# Fitting a minibinder to a bacterial WYL domain-containing protein

This site on a bacterial WYL domain-containing protein posed a problem of mixed chemistry. Its helices displayed nonpolar side chains, while the adjoining loops carried charges and amides. A binder had to cover the greasy surface without leaving those polar groups cut off from both water and partners.

Target sequence: MPIQYISRLEKTYYLHEGVTKTGKPRYYISLKSEGKLLDIMPEDFEIYENPSGQVYCRKIPKKTITDEEVAIVEQGMEQFSKIEYYKIDVKQKTIHVFIANQDTDSLLEIFSAGREQKEARRLLIQAIDYSAYMEFVLTNDKARLFTVRRYCFLGSVDDWIKVGKPGRLDELVKEYVRHLGEDSYYELF

Starting minibinder, 66 residues: GDLDVDYSGLTDEQKAHLDKVEDAIQEQAANGSYNVMARLAEILSEEEPDLADNVLEIYRQTMARQ

Modelled complex:
Amino acid sequence: MPIQYISRLEKTYYLHEGVTKTGKPRYYISLKSEGKLLDIMPEDFEIYENPSGQVYCRKIPKKTITDEEVAIVEQGMEQFSKIEYYKIDVKQKTIHVFIANQDTDSLLEIFSAGREQKEARRLLIQAIDYSAYMEFVLTNDKARLFTVRRYCFLGSVDDWIKVGKPGRLDELVKEYVRHLGEDSYYELF
Amino acid sequence: GDLDVDYSGLTDEQKAHLDKVEDAIQEQAANGSYNVMARLAEILSEEEPDLADNVLEIYRQTMARQ
Repeated sequence: MPIQYISRLEKTYYLHEGVTKTGKPRYYISLKSEGKLLDIMPEDFEIYENPSGQVYCRKIPKKTITDEEVAIVEQGMEQFSKIEYYKIDVKQKTIHVFIANQDTDSLLEIFSAGREQKEARRLLIQAIDYSAYMEFVLTNDKARLFTVRRYCFLGSVDDWIKVGKPGRLDELVKEYVRHLGEDSYYELF
Repeated sequence: GDLDVDYSGLTDEQKAHLDKVEDAIQEQAANGSYNVMARLAEILSEEEPDLADNVLEIYRQTMARQ
């Protein structure tokens, strides 16, 4: 049976095999259910869905950030921030914190009151898009020291900036995630 | 708003509701939140079948302007 992946937007994707211009195997994800479909995942590849809901077939990345480090960020988001909907995404040496762009309570006010708001909320949560607002970058692999970055929206910068000093992940998470979704976020330097 | 959507035959209450729907859909489009925009249109058209054609037309015209 062909490999299928159902995204959080409830779209069904199929894994296809093609060729590069030089004749090497190329793997890609598509909604098309016809073509040269793969039944078995190619060695060293995985299907990956990012916080934006985009689905890719990618080579399995080298694991540099530990599961315990991801858990520290997740627990800190729950303990020290007011953010209800967030996603954590790890790329290489960086833990990215993505924040929902929508206020679901405000969106739900469009619908008539009633019991069906629970299903509308569920469906909306599936579709929420996210933007990266904070990063924890591993800068000392042996000591497990991190730096924090945030996005600076000032027109002369319009880029990620480092905030504070390097430190241990649990200390940085406690110090900085409380500012997510607050005006004080824009004052961090 | 500035969309060309046919509201003929609708009550004042329905028109006011569709104005809110249009504002919400246009706000999501302005933010680039196209999946939320599509999901709003989907849910509203299913829950309000009498307005479904209007909601889907709002969605379609808003996307066309992106």

All structures and outcomes here came from computation, and none was measured in the laboratory. Each step made replacements in the reference, the best design up to that point, and was compared with it. Residues belong to the binder unless identified as the target's.

## The face of helix 2

The first step, A24I+L44F, changed Ala24 in helix 1, which rested against target Ile110, and Leu44 in helix 2, which met target Ile110 and Phe111. The variant ranked far worse. It could not be placed reliably on the target, perhaps because the larger side chains crowded the same patch.

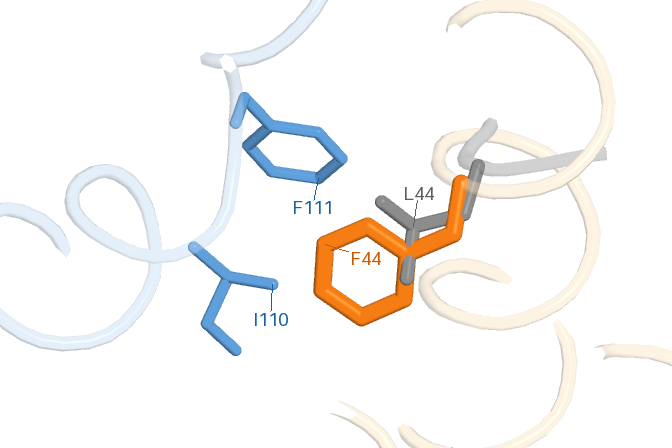
L44F overlaid on the reference pose, with the old side chain gray, the new one orange, and target Ile110 and Phe111 blue. Here and below, any dashes link polar atoms that lie close in one sampled model; the text goes by what most predictions agree on, which may be fewer bonds.

R39F+I43W came next. Arg39 had lain along target Leu123, Leu124 and Ala127, hydrogen bonding to target Gln126 and the Leu123 backbone; Ile43 had touched target Phe111, Ala120, Leu123 and Leu124. This pair ranked worse. No dependable binding mode emerged, and phenylalanine's inability to supply arginine's hydrogen bonds may have contributed.

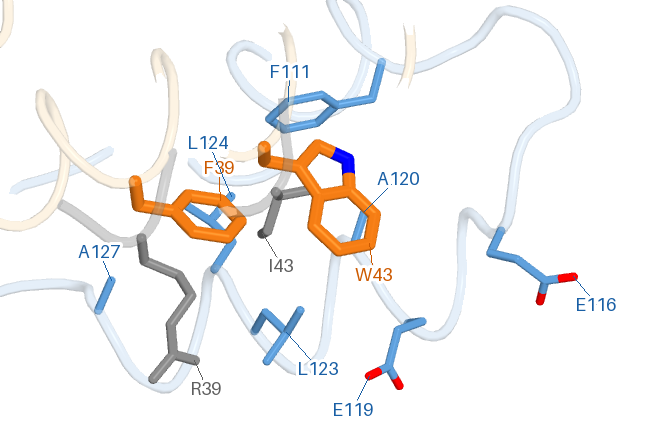
R39F+I43W beside target Phe111, Ala120, Leu123, Leu124 and Ala127.

I43Y+L44M altered two neighbors that both contacted target Phe111. The ranking was essentially unchanged, and the reference was kept. Tyr43 met target Glu119, Ala120 and Leu123 and hydrogen bonded to the target Glu116 backbone, while Met44 and helix 1 lay against target Phe111. Arg39 lost its backbone hydrogen bond, so gains and losses may have canceled.

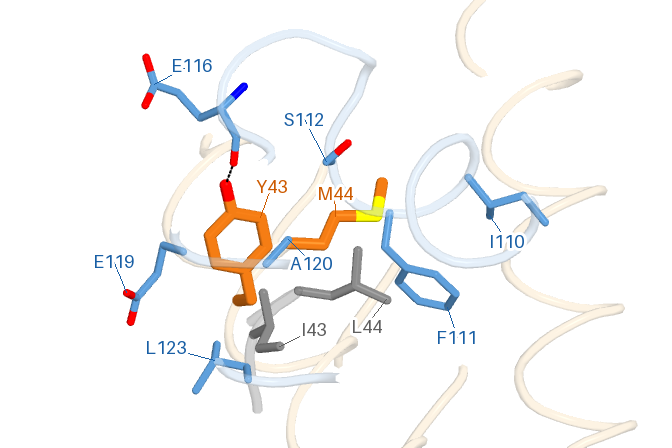
I43Y+L44M among target Phe111, Glu116, Glu119, Ala120 and Leu123.

In R39I+I43L, aliphatic replacements took over two positions that had shared target Leu123 and Leu124. The result ranked worse, and its placement was uncertain. Isoleucine offered no polar tip at position 39, though the altered branching at 43 could also have mattered.

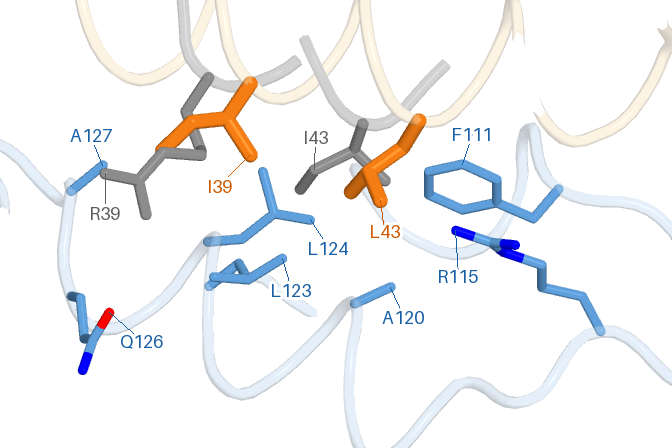
R39I+I43L near target Phe111, Leu123, Leu124 and Gln126.

S33D+R39M replaced the loop residue Ser33, hydrogen bonded to target Gln102 and Asp129, along with the arginine bonded to target Gln126. It ranked far worse and yielded no trustworthy complex. Aspartate may have repelled target Asp129, and methionine could mimic only the nonpolar stem of arginine.

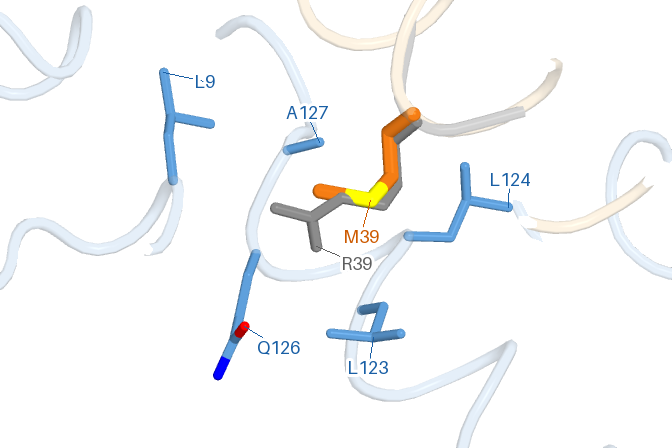
R39M with target Leu9, Leu123, Leu124, Gln126 and Ala127.

## Around target Ile110 and Glu116

Before H17S+E47K, His17 leaned on target Ile110 and Glu47 only grazed target Glu116. The new sequence ranked far worse. Its contacts could not be established, but serine may have been too short to cover the isoleucine, and the charge reversal could have been unfavorable near target Arg115.

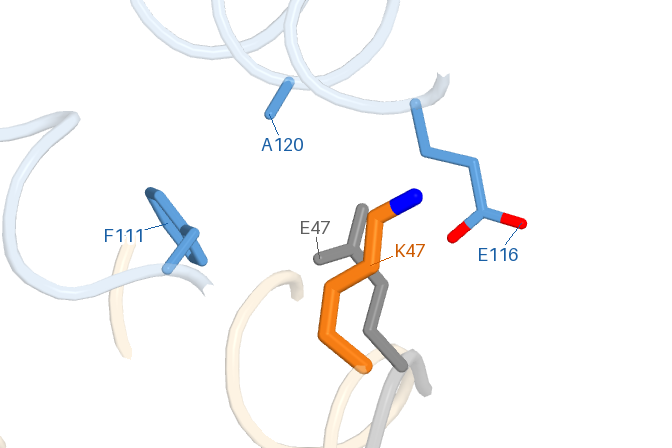
E47K overlaid on the reference pose near target Phe111, Glu116 and Ala120.

L44F+E47M changed that same glutamate together with the leucine covering target Ile110 and Phe111. The ranking was far worse here too. With no reliable geometry to inspect, crowding by the ring and loss of the negative charge both remained possible causes.

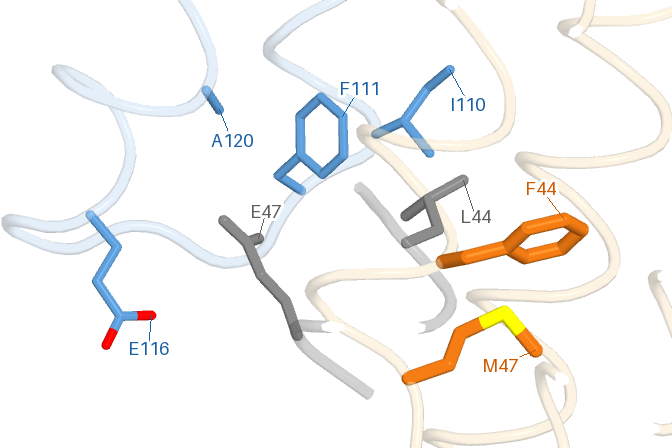
L44F+E47M overlaid on the reference pose beside target Ile110, Phe111, Glu116 and Ala120.

V21T+L44F paired the same replacement of Leu44 with one at Val21, which had brushed target Ile110. The variant ranked worse and lacked a convincing pose. Phe44 had now fared poorly with different partners, suggesting that a rigid ring fitted badly there, although it was never tested alone.

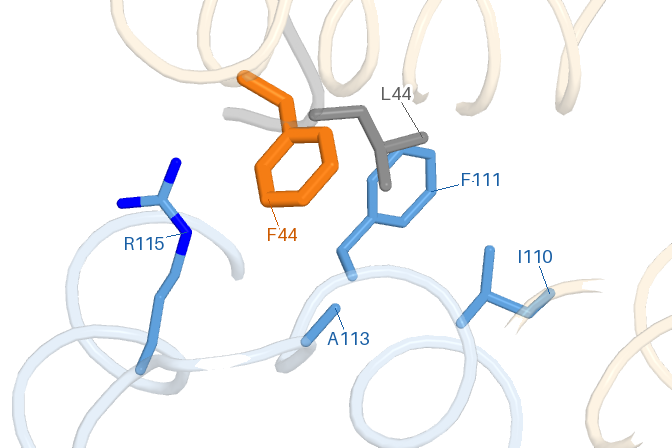
L44F near target Ile110, Phe111, Ala113 and Arg115.

H17N+L40H exchanged the histidine on target Ile110 and the leucine against target Phe111 and Leu124. This combination ranked far worse. Its position on the target was unresolved; a polar imidazole at 40 would plausibly have shed water without finding a hydrogen bond partner.

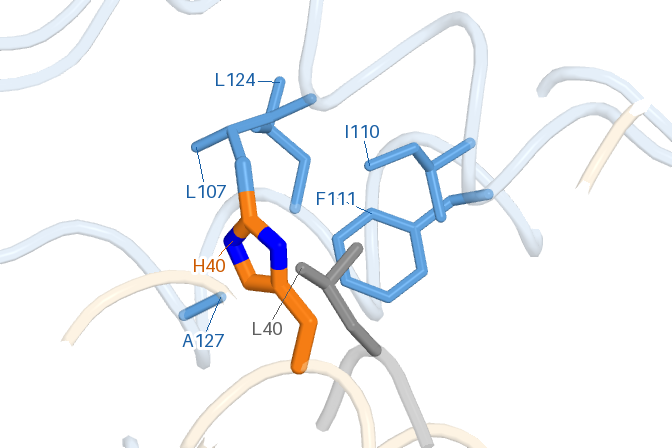
L40H among target Leu107, Ile110, Phe111, Leu124 and Ala127.

## The start of helix 2 and its surroundings

Y34L+M37A involved two residues that had no lasting contact with the target. The design ranked better and became the reference. Neither new side chain engaged the target steadily, while Val36 lost contact with target Ala127 and Arg39 with target Leu124. The contacts did not explain the gain, though leucine and alanine both favor helices and may have steadied helix 2.

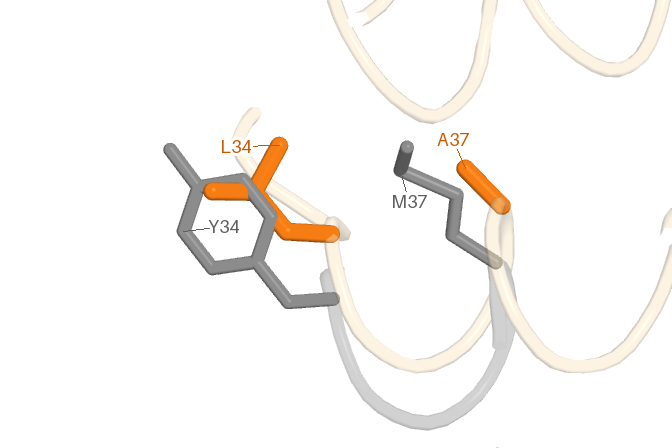
Y34L+M37A, with no target residue near enough to be drawn.

On this background, R39Y+L44V replaced the arginine bonded to target Leu123 and Gln126 and the leucine on target Ile110 and Phe111. It ranked far worse, with no well-defined complex. Tyrosine probably could not reproduce arginine's bonding geometry, and valine is a poorer helix former than leucine.

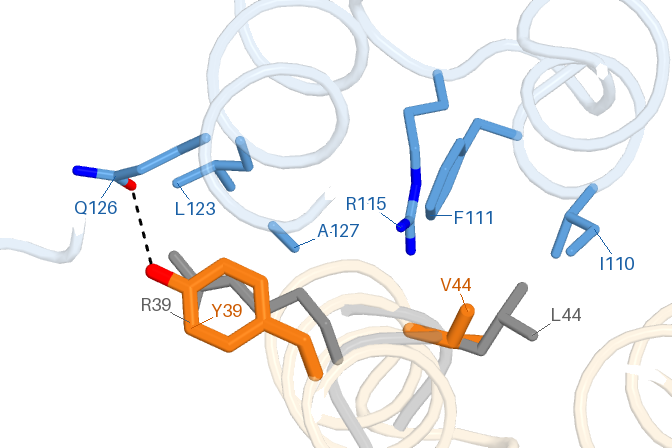
R39Y+L44V beside target Ile110, Phe111, Leu123 and Gln126.

Q28R+R39E changed Gln28, a hydrogen bond partner of target Gln102, and again the arginine beside target Gln126. A far worse ranking followed. The pose was indeterminate, but a carboxylate cannot donate a hydrogen bond to a backbone carbonyl, making Glu39 a likely contributor.

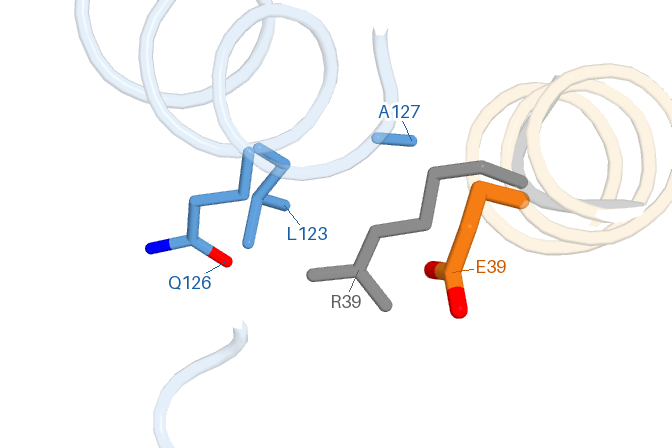
R39E overlaid on the reference pose near target Leu123, Gln126 and Ala127.

For N35L+L40V, the outgoing Asn35 had only skimmed target Ala127, while Leu40 sat against target Leu124. The pair ranked worse. Leu35 reached target Leu9 and Ala127, and Val40 touched target Phe111, but neither Val40 nor Ile43 now met target Leu124. Looser central packing may have outweighed the added contact at the edge.

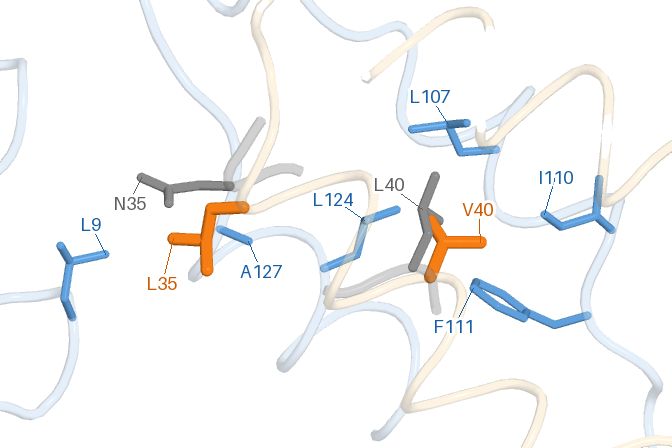
N35L+L40V with target Leu9, Phe111, Leu124 and Ala127.

## Target Phe111 and the adjoining loop

L44A+E47N replaced the leucine on target Ile110 and Phe111 and a glutamate that, in this reference, formed a salt bridge with target Arg115. The variant ranked better, and both replacements were carried forward. Ala44 still touched target Phe111, Asn47 met target Gly114, and Ala24 left target Ile110. A small residue at 44 may have let the helices settle more comfortably, although the two effects were not separated.

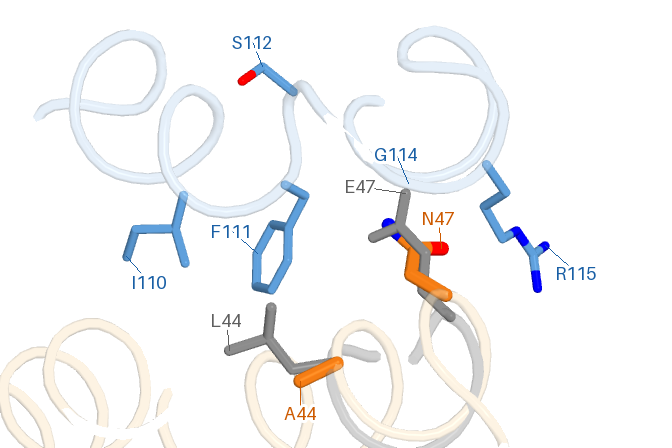
L44A+E47N near target Ile110, Phe111, Gly114 and Arg115.

H17F+N47Y followed, at positions that had touched target Ile110 and Gly114, respectively. Ranking better, it became the new reference. Phe17 and Val21 met target Phe111, Lys20 reached target Ile110, and Glu48 formed a salt bridge with target Arg115. Tyr47 lay against target Phe111, Ser112, Arg115 and Ala120, hydrogen bonding through its own backbone to that arginine and also to the target Glu116 backbone. Together the rings probably enclosed the target's phenylalanine more fully.

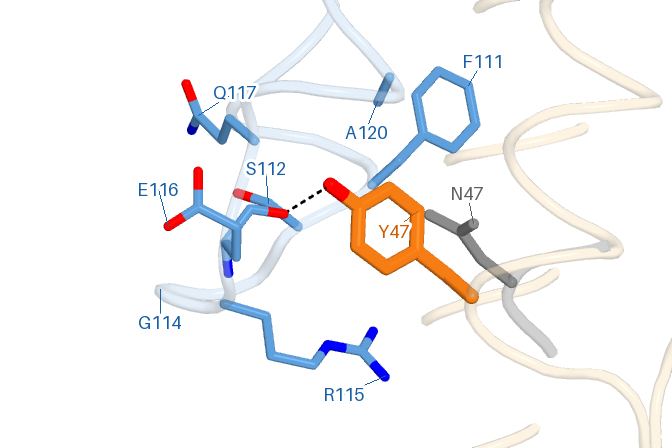
N47Y among target Phe111, Ser112, Arg115, Glu116 and Ala120.

L40K+Y47F altered that tyrosine and Leu40, which by then contacted target Leu107 and Phe111. The design ranked far worse and could not be positioned with confidence. Burying lysine's charge was a likely penalty, to which loss of the tyrosine hydroxyl may have added.

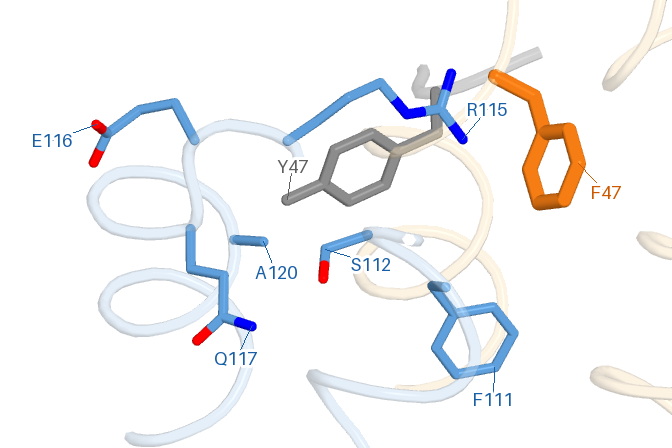
Y47F overlaid on the reference pose beside target Phe111, Arg115, Glu116 and Ala120.

K20L+R39L put leucines in place of the lysine on target Ile110 and the arginine bonded to target Leu123 and Gln126. It ranked far worse, leaving the binding mode unclear. Like every other replacement at 39, leucine removed the guanidinium group, a plausible common cause, though each came with a second change.

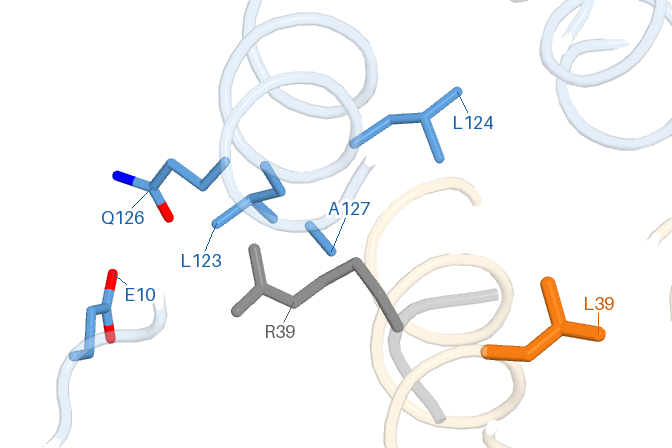
R39L overlaid on the reference pose near target Leu123, Gln126 and Ala127.

## The interface as a whole

The best design carried H17F+Y34L+M37A+L44A+E47Y relative to the start. It ranked far better than the starting design, and its interface was predicted with confidence.

Final sequence: GDLDVDYSGLTDEQKAFLDKVEDAIQEQAANGSLNVAARLAEIASEYEPDLADNVLEIYRQTMARQ

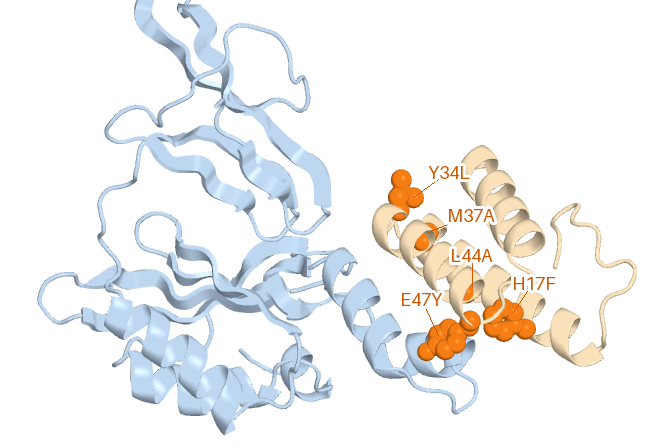
The final complex, with the target pale blue, the binder pale orange and side chains that differ from the start as orange spheres.

The predictions favored a nonpolar enclosure for target Phe111, built from Phe17, Val21, Ala24, Leu40, Ile43, Ala44 and Tyr47. The preferred arrangement had aromatic rings at 17 and 47, aliphatic side chains at 40 and 43, and a small residue at 44. Away from the contact surface, Leu34 and Ala37 were favored as a pair.

Around this core, the modelled interface used polar partners: Gln28 and Ser33 for target Gln102, Ser33 for target Asp129, Glu48 for target Arg115, and Arg39 for target Gln126 and the Leu123 backbone. Although all the evidence came from paired replacements, the predictions argued against giving up Arg39, placing phenylalanine at 44, using a small polar residue at 17, or making position 40 shorter, polar or charged.